Designing a minibinder against a bacterial Suppressor of fused-like protein

The target is a bacterial protein containing a Suppressor of fused-like domain, and the sequence here may cover just one domain. Its site combines a helix bearing nonpolar and basic side chains, neighboring loops and a short strand.

Target sequence: MAHYADLTPCDYFTPDHDGKLIAVGWLARGHDYSKGVVSNDLFARLHQLLVNPWQPCVAMGAHACDFHRFTDGPSQLTLNNVTVQLGVSNLFIPSDNRLFVAPSLILHYIDAYEYAPPAEFCDAVMACPEMRSMDYLKLIRKTAPTGLFSANETVM

The 85-residue starting binder: NDDDDEDRFRMEAYLDDDGKIQGPRAINGRGEVVYVPSEEQLEELQRQFDDGVDPDDYSPEERNELLRDFFFMYFKDEILRALFQ

Co-folded model of the target and the binder:
Amino acid sequence: MAHYADLTPCDYFTPDHDGKLIAVGWLARGHDYSKGVVSNDLFARLHQLLVNPWQPCVAMGAHACDFHRFTDGPSQLTLNNVTVQLGVSNLFIPSDNRLFVAPSLILHYIDAYEYAPPAEFCDAVMACPEMRSMDYLKLIRKTAPTGLFSANETVM
Amino acid sequence: NDDDDEDRFRMEAYLDDDGKIQGPRAINGRGEVVYVPSEEQLEELQRQFDDGVDPDDYSPEERNELLRDFFFMYFKDEILRALFQ
């Protein structure tokens, strides 16, 4: 399982991210992480965003994304009779001119390990439009690095 | 045809004069249709586009670009799944 310190550049999906992909919640054994209280509203919002998250594909990233989906931990999490799959997807959350990227296991880390994500990520999550909505697209068009989002082609 | 063309996609979709989405499909580099959204998916795509895009705020070219980007966002996972299964 890949590890990134919170708020550091994330090169997991593409090396050409232009510093725009910022890691949140990429925890691993043997690495310290921030603990704290996460509100029920934030947890529910994260869960909601994981129902049908946007999964971009870059030339090299399609196989890397599939590799990440099979990490250790629970395979699903149910809240309010809605079940989301864990370990098979990622959240891409726009904030200003950057894109936070978190593994779906972030729900498990919060729920079972008292992980507290950085405040600026939490604020971006609460402000994030519905996944794959037109409002979300408008933000992603401004924040996604070249090669992570490219209408009309995927080049291998 | 170039053998690498099967790994490339383009999204075709455009708005007619009435603002309706026409021809939503993903096409590979060989010109083959590899994915078409269901009628239900298209109805939802149309609804979200109408709600989110005021035609007075965008040129026709900008609206078509937004539409193709939105189609790409909405169906990329399904297209990739169909190709890699």

The starting binder meets the site mainly through its second helix, with further contacts from its first helix, first strand and loops. All structures and binding outcomes here are computed predictions, not measurements.

What happens with tyrosine in place of Arg10 and phenylalanine in place of Met11? Both original residues, on the binder's first strand, graze target Asn152, and Arg10 also brushes Glu153.

Result: The variant ranks about level, and the start remains the running best. Neither ring finds a steady partner. Elsewhere, binder Arg8 loses a salt bridge while Glu65 gains one.

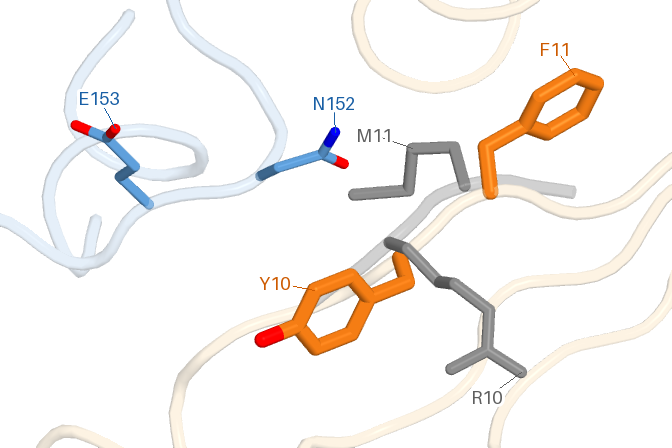
Tyrosine and phenylalanine in place of Arg10 and Met11 near target Asn152 and Glu153, with old side chains gray, new ones orange and target residues blue. The close-ups each come from a single predicted structure, whose polar contacts are dashed; a bond that most other predictions lack is treated as absent in the text.

What about leucine in place of Phe70, which rests against target Ser133, Met134 and Leu137 from the binder's second helix?

Result: This replacement is expected to hurt and is dropped. Leucine keeps Met134 and Leu137 but loses Ser133, probably covering the patch less fully than the ring.

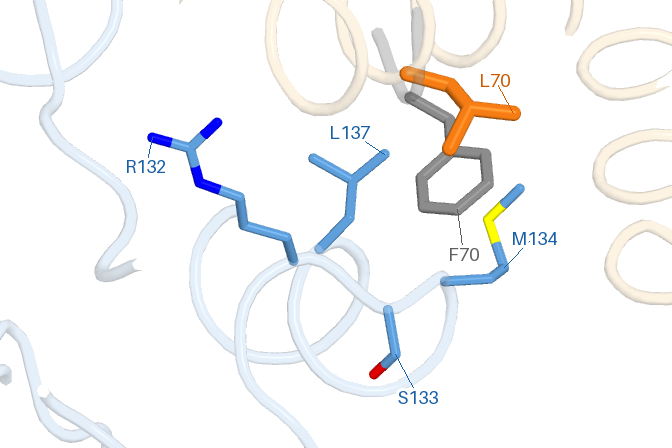
Leucine in place of Phe70, beside target Ser133, Met134 and Leu137.

How does the binder fare with valine in place of Leu80 and phenylalanine in place of Leu83? Late in its second helix, Leu80 contacts target Cys57, while Leu83 has no steady partner.

Result: It is predicted to bind far more tightly and becomes the running best. Val80 meets target Cys65, and Phe83 makes no lasting contact. These contacts do not explain the gain, and neither replacement can be credited alone.

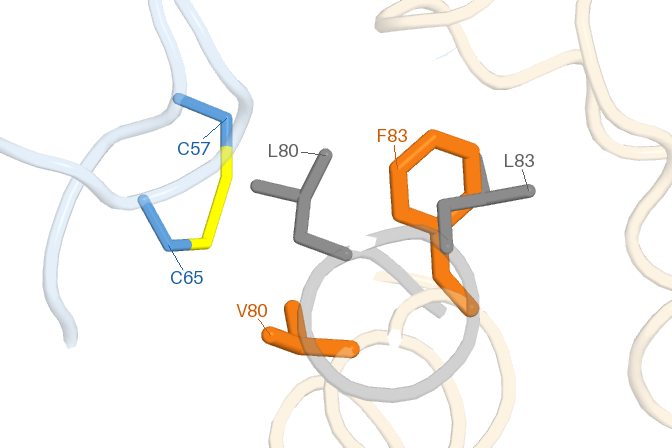
Valine and phenylalanine in place of Leu80 and Leu83, with target Cys57 and Cys65.

What follows from leucine in place of Asp5 and tyrosine in place of Arg8? The binder's loop residue Asp5 has no stable contact, while its strand residue Arg8 lies against target Glu153.

Result: The pair ranks lower and is set aside. Leu5 finds no partner, and Tyr8 only skims Glu153. Removing a positive charge beside that acidic residue may matter, though the two effects are not separated.

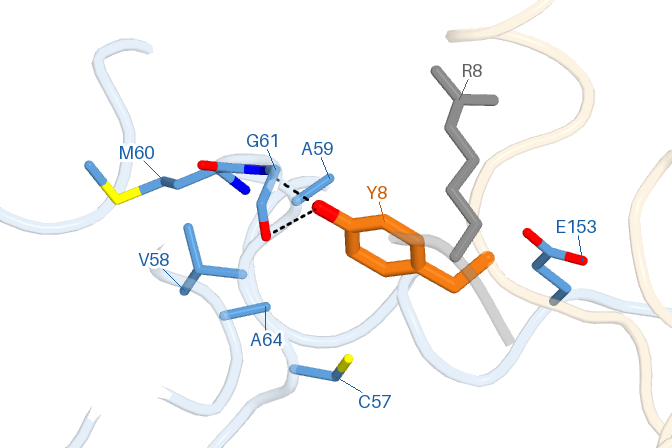
Tyrosine in place of Arg8, with target Cys57, Met60 and Glu153.

How does isoleucine do in place of binder Phe70, whose ring covers target Ser133, Met134 and Leu137?

Result: The variant is expected to be a much weaker binder, so Phe70 stays. It cannot be placed reliably on the target. Like leucine, isoleucine lacks the broad ring, and its branching near the backbone may also suit the helix poorly.

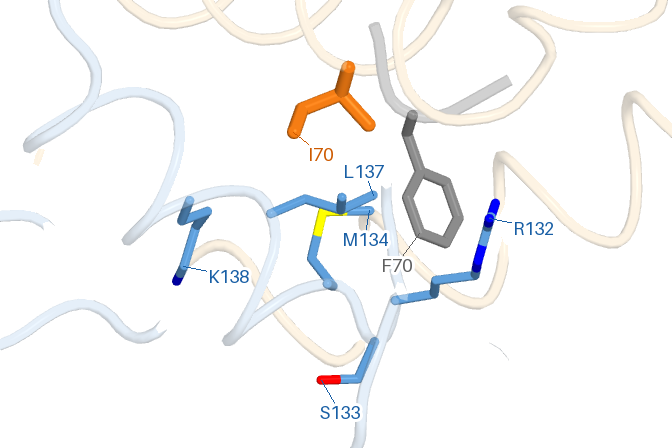
Isoleucine in place of Phe70, with target Ser133, Met134 and Leu137.

What does leucine do in place of Phe9, a binder strand residue that now only grazes target Glu153?

Result: It is expected to help and joins the running best. Leu9 lightly touches target Asn152, Glu153 and Thr154. A smaller side chain may let the two strands settle together, although such faint contacts are thin evidence.

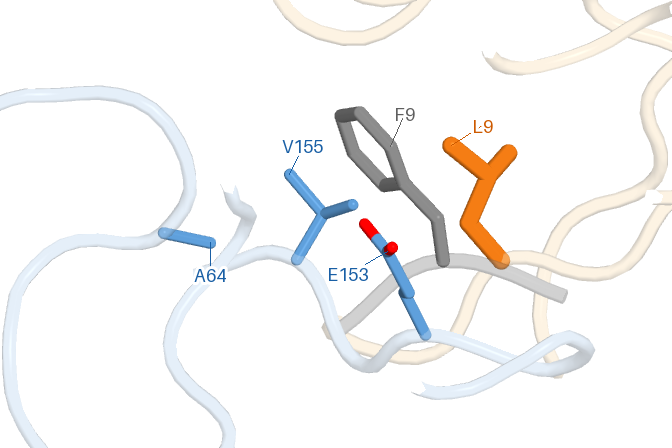
Leucine in place of Phe9, near target Ala64, Glu153 and Val155.

What if the second helix carries tyrosine in place of Leu66 and isoleucine in place of Met73? Leu66 contacts target Met134, Leu137 and Arg141, while Met73 reaches target Trp54, Arg132, Tyr136 and Leu137.

Result: This variant ranks far lower and is not kept. The binder sits differently, with Tyr66 against target Ser133, Met134 and Leu137, and Ile73 retaining only Arg132. Lost nonpolar packing is a plausible cause, but either replacement could be responsible.

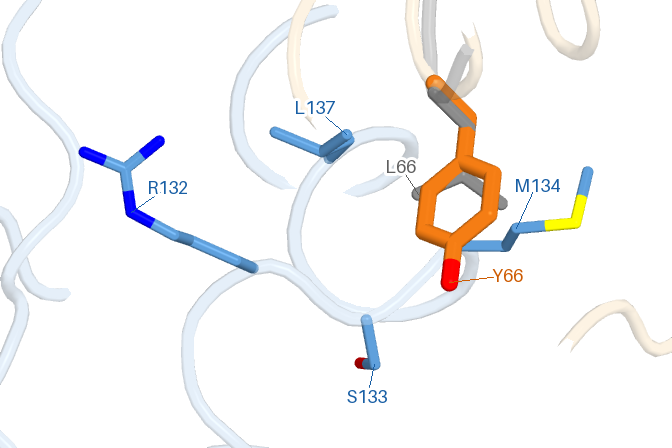
Tyrosine in place of Leu66 near target Ser133, Met134 and Leu137, with the old binder overlaid on the new pose.

And leucine in place of Met11, which brushes target Ala151 and Asn152 from the binder's strand?

Result: Binding is predicted to be weaker, so Met11 stays. Leu11 has no steady contact, and binder Asp69 loses touch with target Ala151. The cause is unclear, since phenylalanine here, paired with Tyr10, also loses contact yet ranks level.

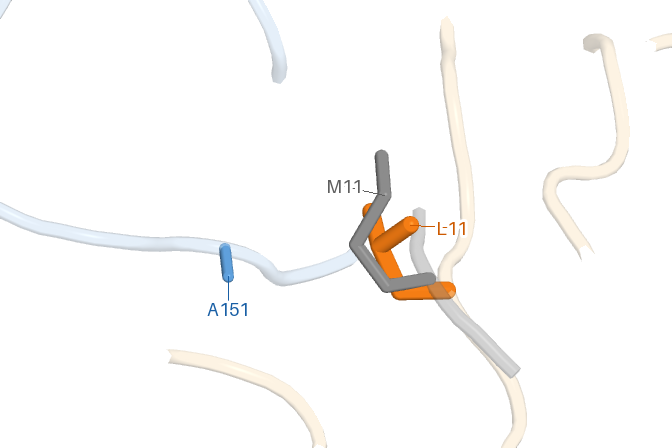
Leucine in place of Met11, beside target Ala151.

What comes of lysine in place of Phe49, which leans on target Met134 from the binder's first helix?

Result: The replacement is expected to hurt greatly and is discarded. Lysine still reaches Met134, but a flexible, charged side chain is probably a poor substitute for a ring against this nonpolar residue.

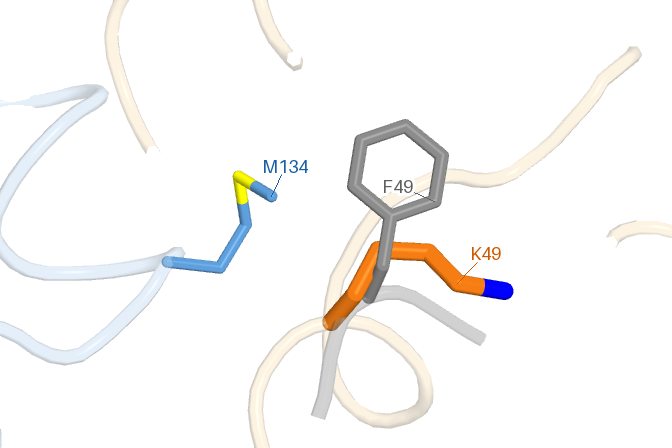
Lysine in place of Phe49, beside target Met134.

What is the effect of arginine in place of Asp7, a binder loop residue skimming target Thr154, Val155 and Met156?

Result: Predicted binding is about the same, and the running best is unchanged. Arginine makes the same light contacts, suggesting that charge matters little here.

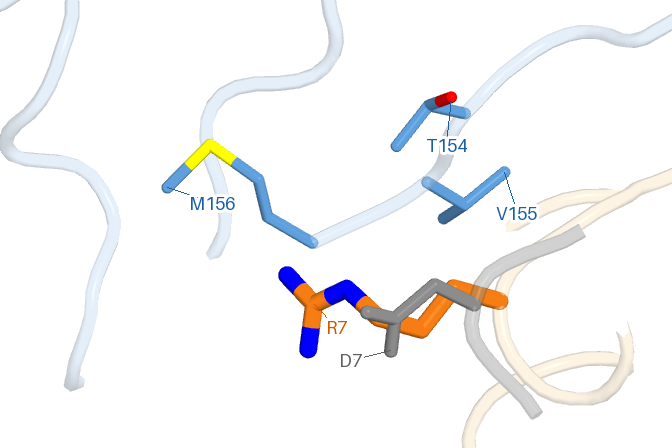
Arginine in place of Asp7, alongside target Thr154, Val155 and Met156.

How does tyrosine compare in place of binder Leu9, which lightly meets target Asn152, Glu153 and Thr154?

Result: It ranks far lower, so Leu9 is retained. Tyr9 brushes target Glu153, Thr154 and Val155, and binder Asp69 parts from target Ala151. With phenylalanine also ranking below leucine, an aromatic ring may be too bulky here.

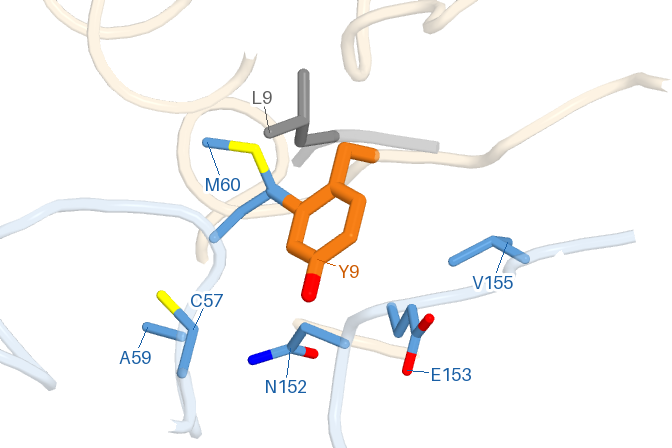
Tyrosine in place of Leu9, with target Met60, Asn152, Glu153 and Val155.

What about glutamine in place of Lys76, which hydrogen bonds from the second helix to the backbone of target Gln55 and Pro56?

Result: Expected to be a stronger binder, this variant becomes the running best. Gln76 hydrogen bonds to target Trp54 and the Gln55 backbone. Its amide can both donate and accept hydrogen bonds, which may suit this loop better than lysine, a donor only. Binder Phe72 also gains contact with target Phe149, and binder Asp69 bonds to the target's Ala151 backbone.

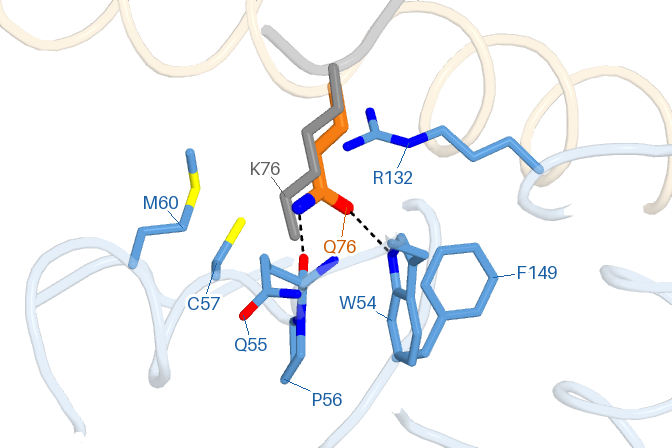
Glutamine in place of Lys76, near target Trp54, Gln55 and Pro56.

What happens with proline in place of binder Met73, now nestled among target Trp54, Arg132, Tyr136, Leu137, Ile140 and Phe149?

Result: The variant is predicted to bind far more weakly and is dropped. No dependable bound arrangement emerges. Proline probably disrupts the helix as well as leaving this largely nonpolar pocket unfilled.

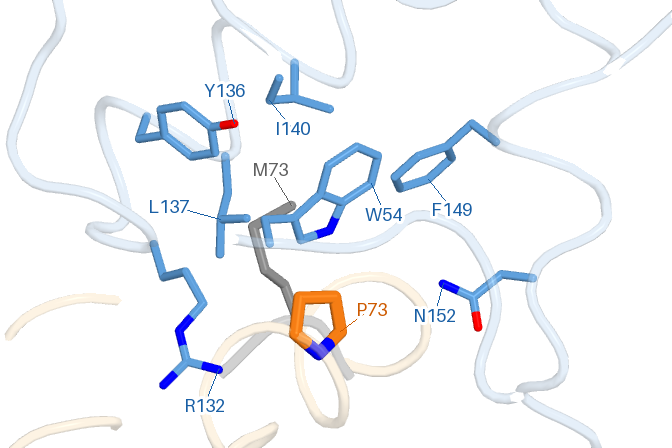
Proline in place of Met73, with target Trp54, Tyr136, Ile140 and Phe149.

How about tyrosine in place of Asp7 together with isoleucine in place of Met73? Binder Asp7 now shares a backbone hydrogen bond with target Val155, and Met73 fills the pocket beside target Trp54.

Result: The pair is expected to hurt and is not carried forward. Tyr7 has no steady partner, Ile73 misses target Ile140 and Phe149, and binder Met11 loses its backbone bond to target Ala151. Shallower pocket filling and looser strand pairing may both contribute.

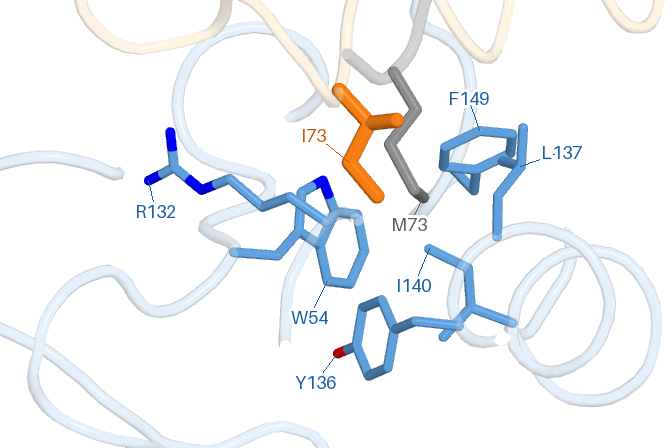
Isoleucine in place of Met73, with target Trp54, Leu137, Ile140 and Phe149.

What follows from tyrosine in place of Met73 and tryptophan in place of Val80? Binder Met73 occupies that same pocket, while Val80 now rests on target Met60.

Result: The variant ranks much lower, leaving the running best as it is. The binder shifts. Tyr73 hydrogen bonds to the backbone of target Arg132 but loses Leu137, Ile140 and Phe149, while Trp80 only grazes Met60. One or both rings may be too large to fit.

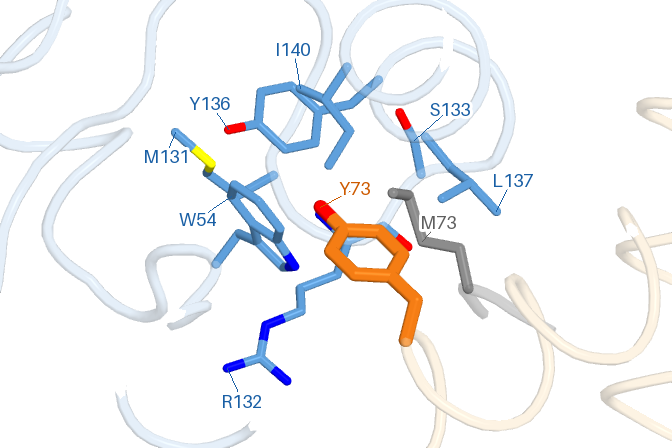
Tyrosine in place of Met73, with target Trp54, Arg132 and Tyr136.

The best design overall carries Leu9, Gln76, Val80 and Phe83, and ranks far higher than the start.

Its sequence: NDDDDEDRLRMEAYLDDDGKIQGPRAINGRGEVVYVPSEEQLEELQRQFDDGVDPDDYSPEERNELLRDFFFMYFQDEIVRAFFQ

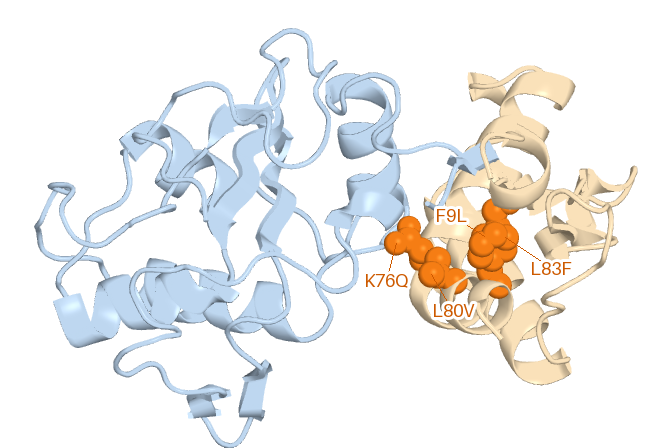
The final complex, with the target pale blue, the binder pale orange and side chains that differ from the start as orange spheres.

The predictions favor a binder whose second helix carries the interface. They prefer long, flexible methionine at 73 for the pocket between target Trp54 and Phe149, and phenylalanines at 49 and 70 which, with Leu66, cover the patch around target Met134. Among polar contacts, they favor glutamine at 76 beside target Trp54. Binder Asp69 and Asp77 form salt bridges with target Arg141 and Arg132, respectively, though neither is varied.

Along the binder's strand, the predictions favor leucine at 9 and retaining methionine at 11, whose backbones pair with target Glu153 and Ala151. Nonpolar Val80 and Phe83 are favored as a pair, meeting target Met60 and Val155 in the final model. The choices to avoid are aromatic rings at binder position 9, leucine at 11, lysine at 49, smaller branched side chains at 70 and proline at 73. Isoleucine and tyrosine at 73 also look unfavorable, though each appears only alongside another replacement.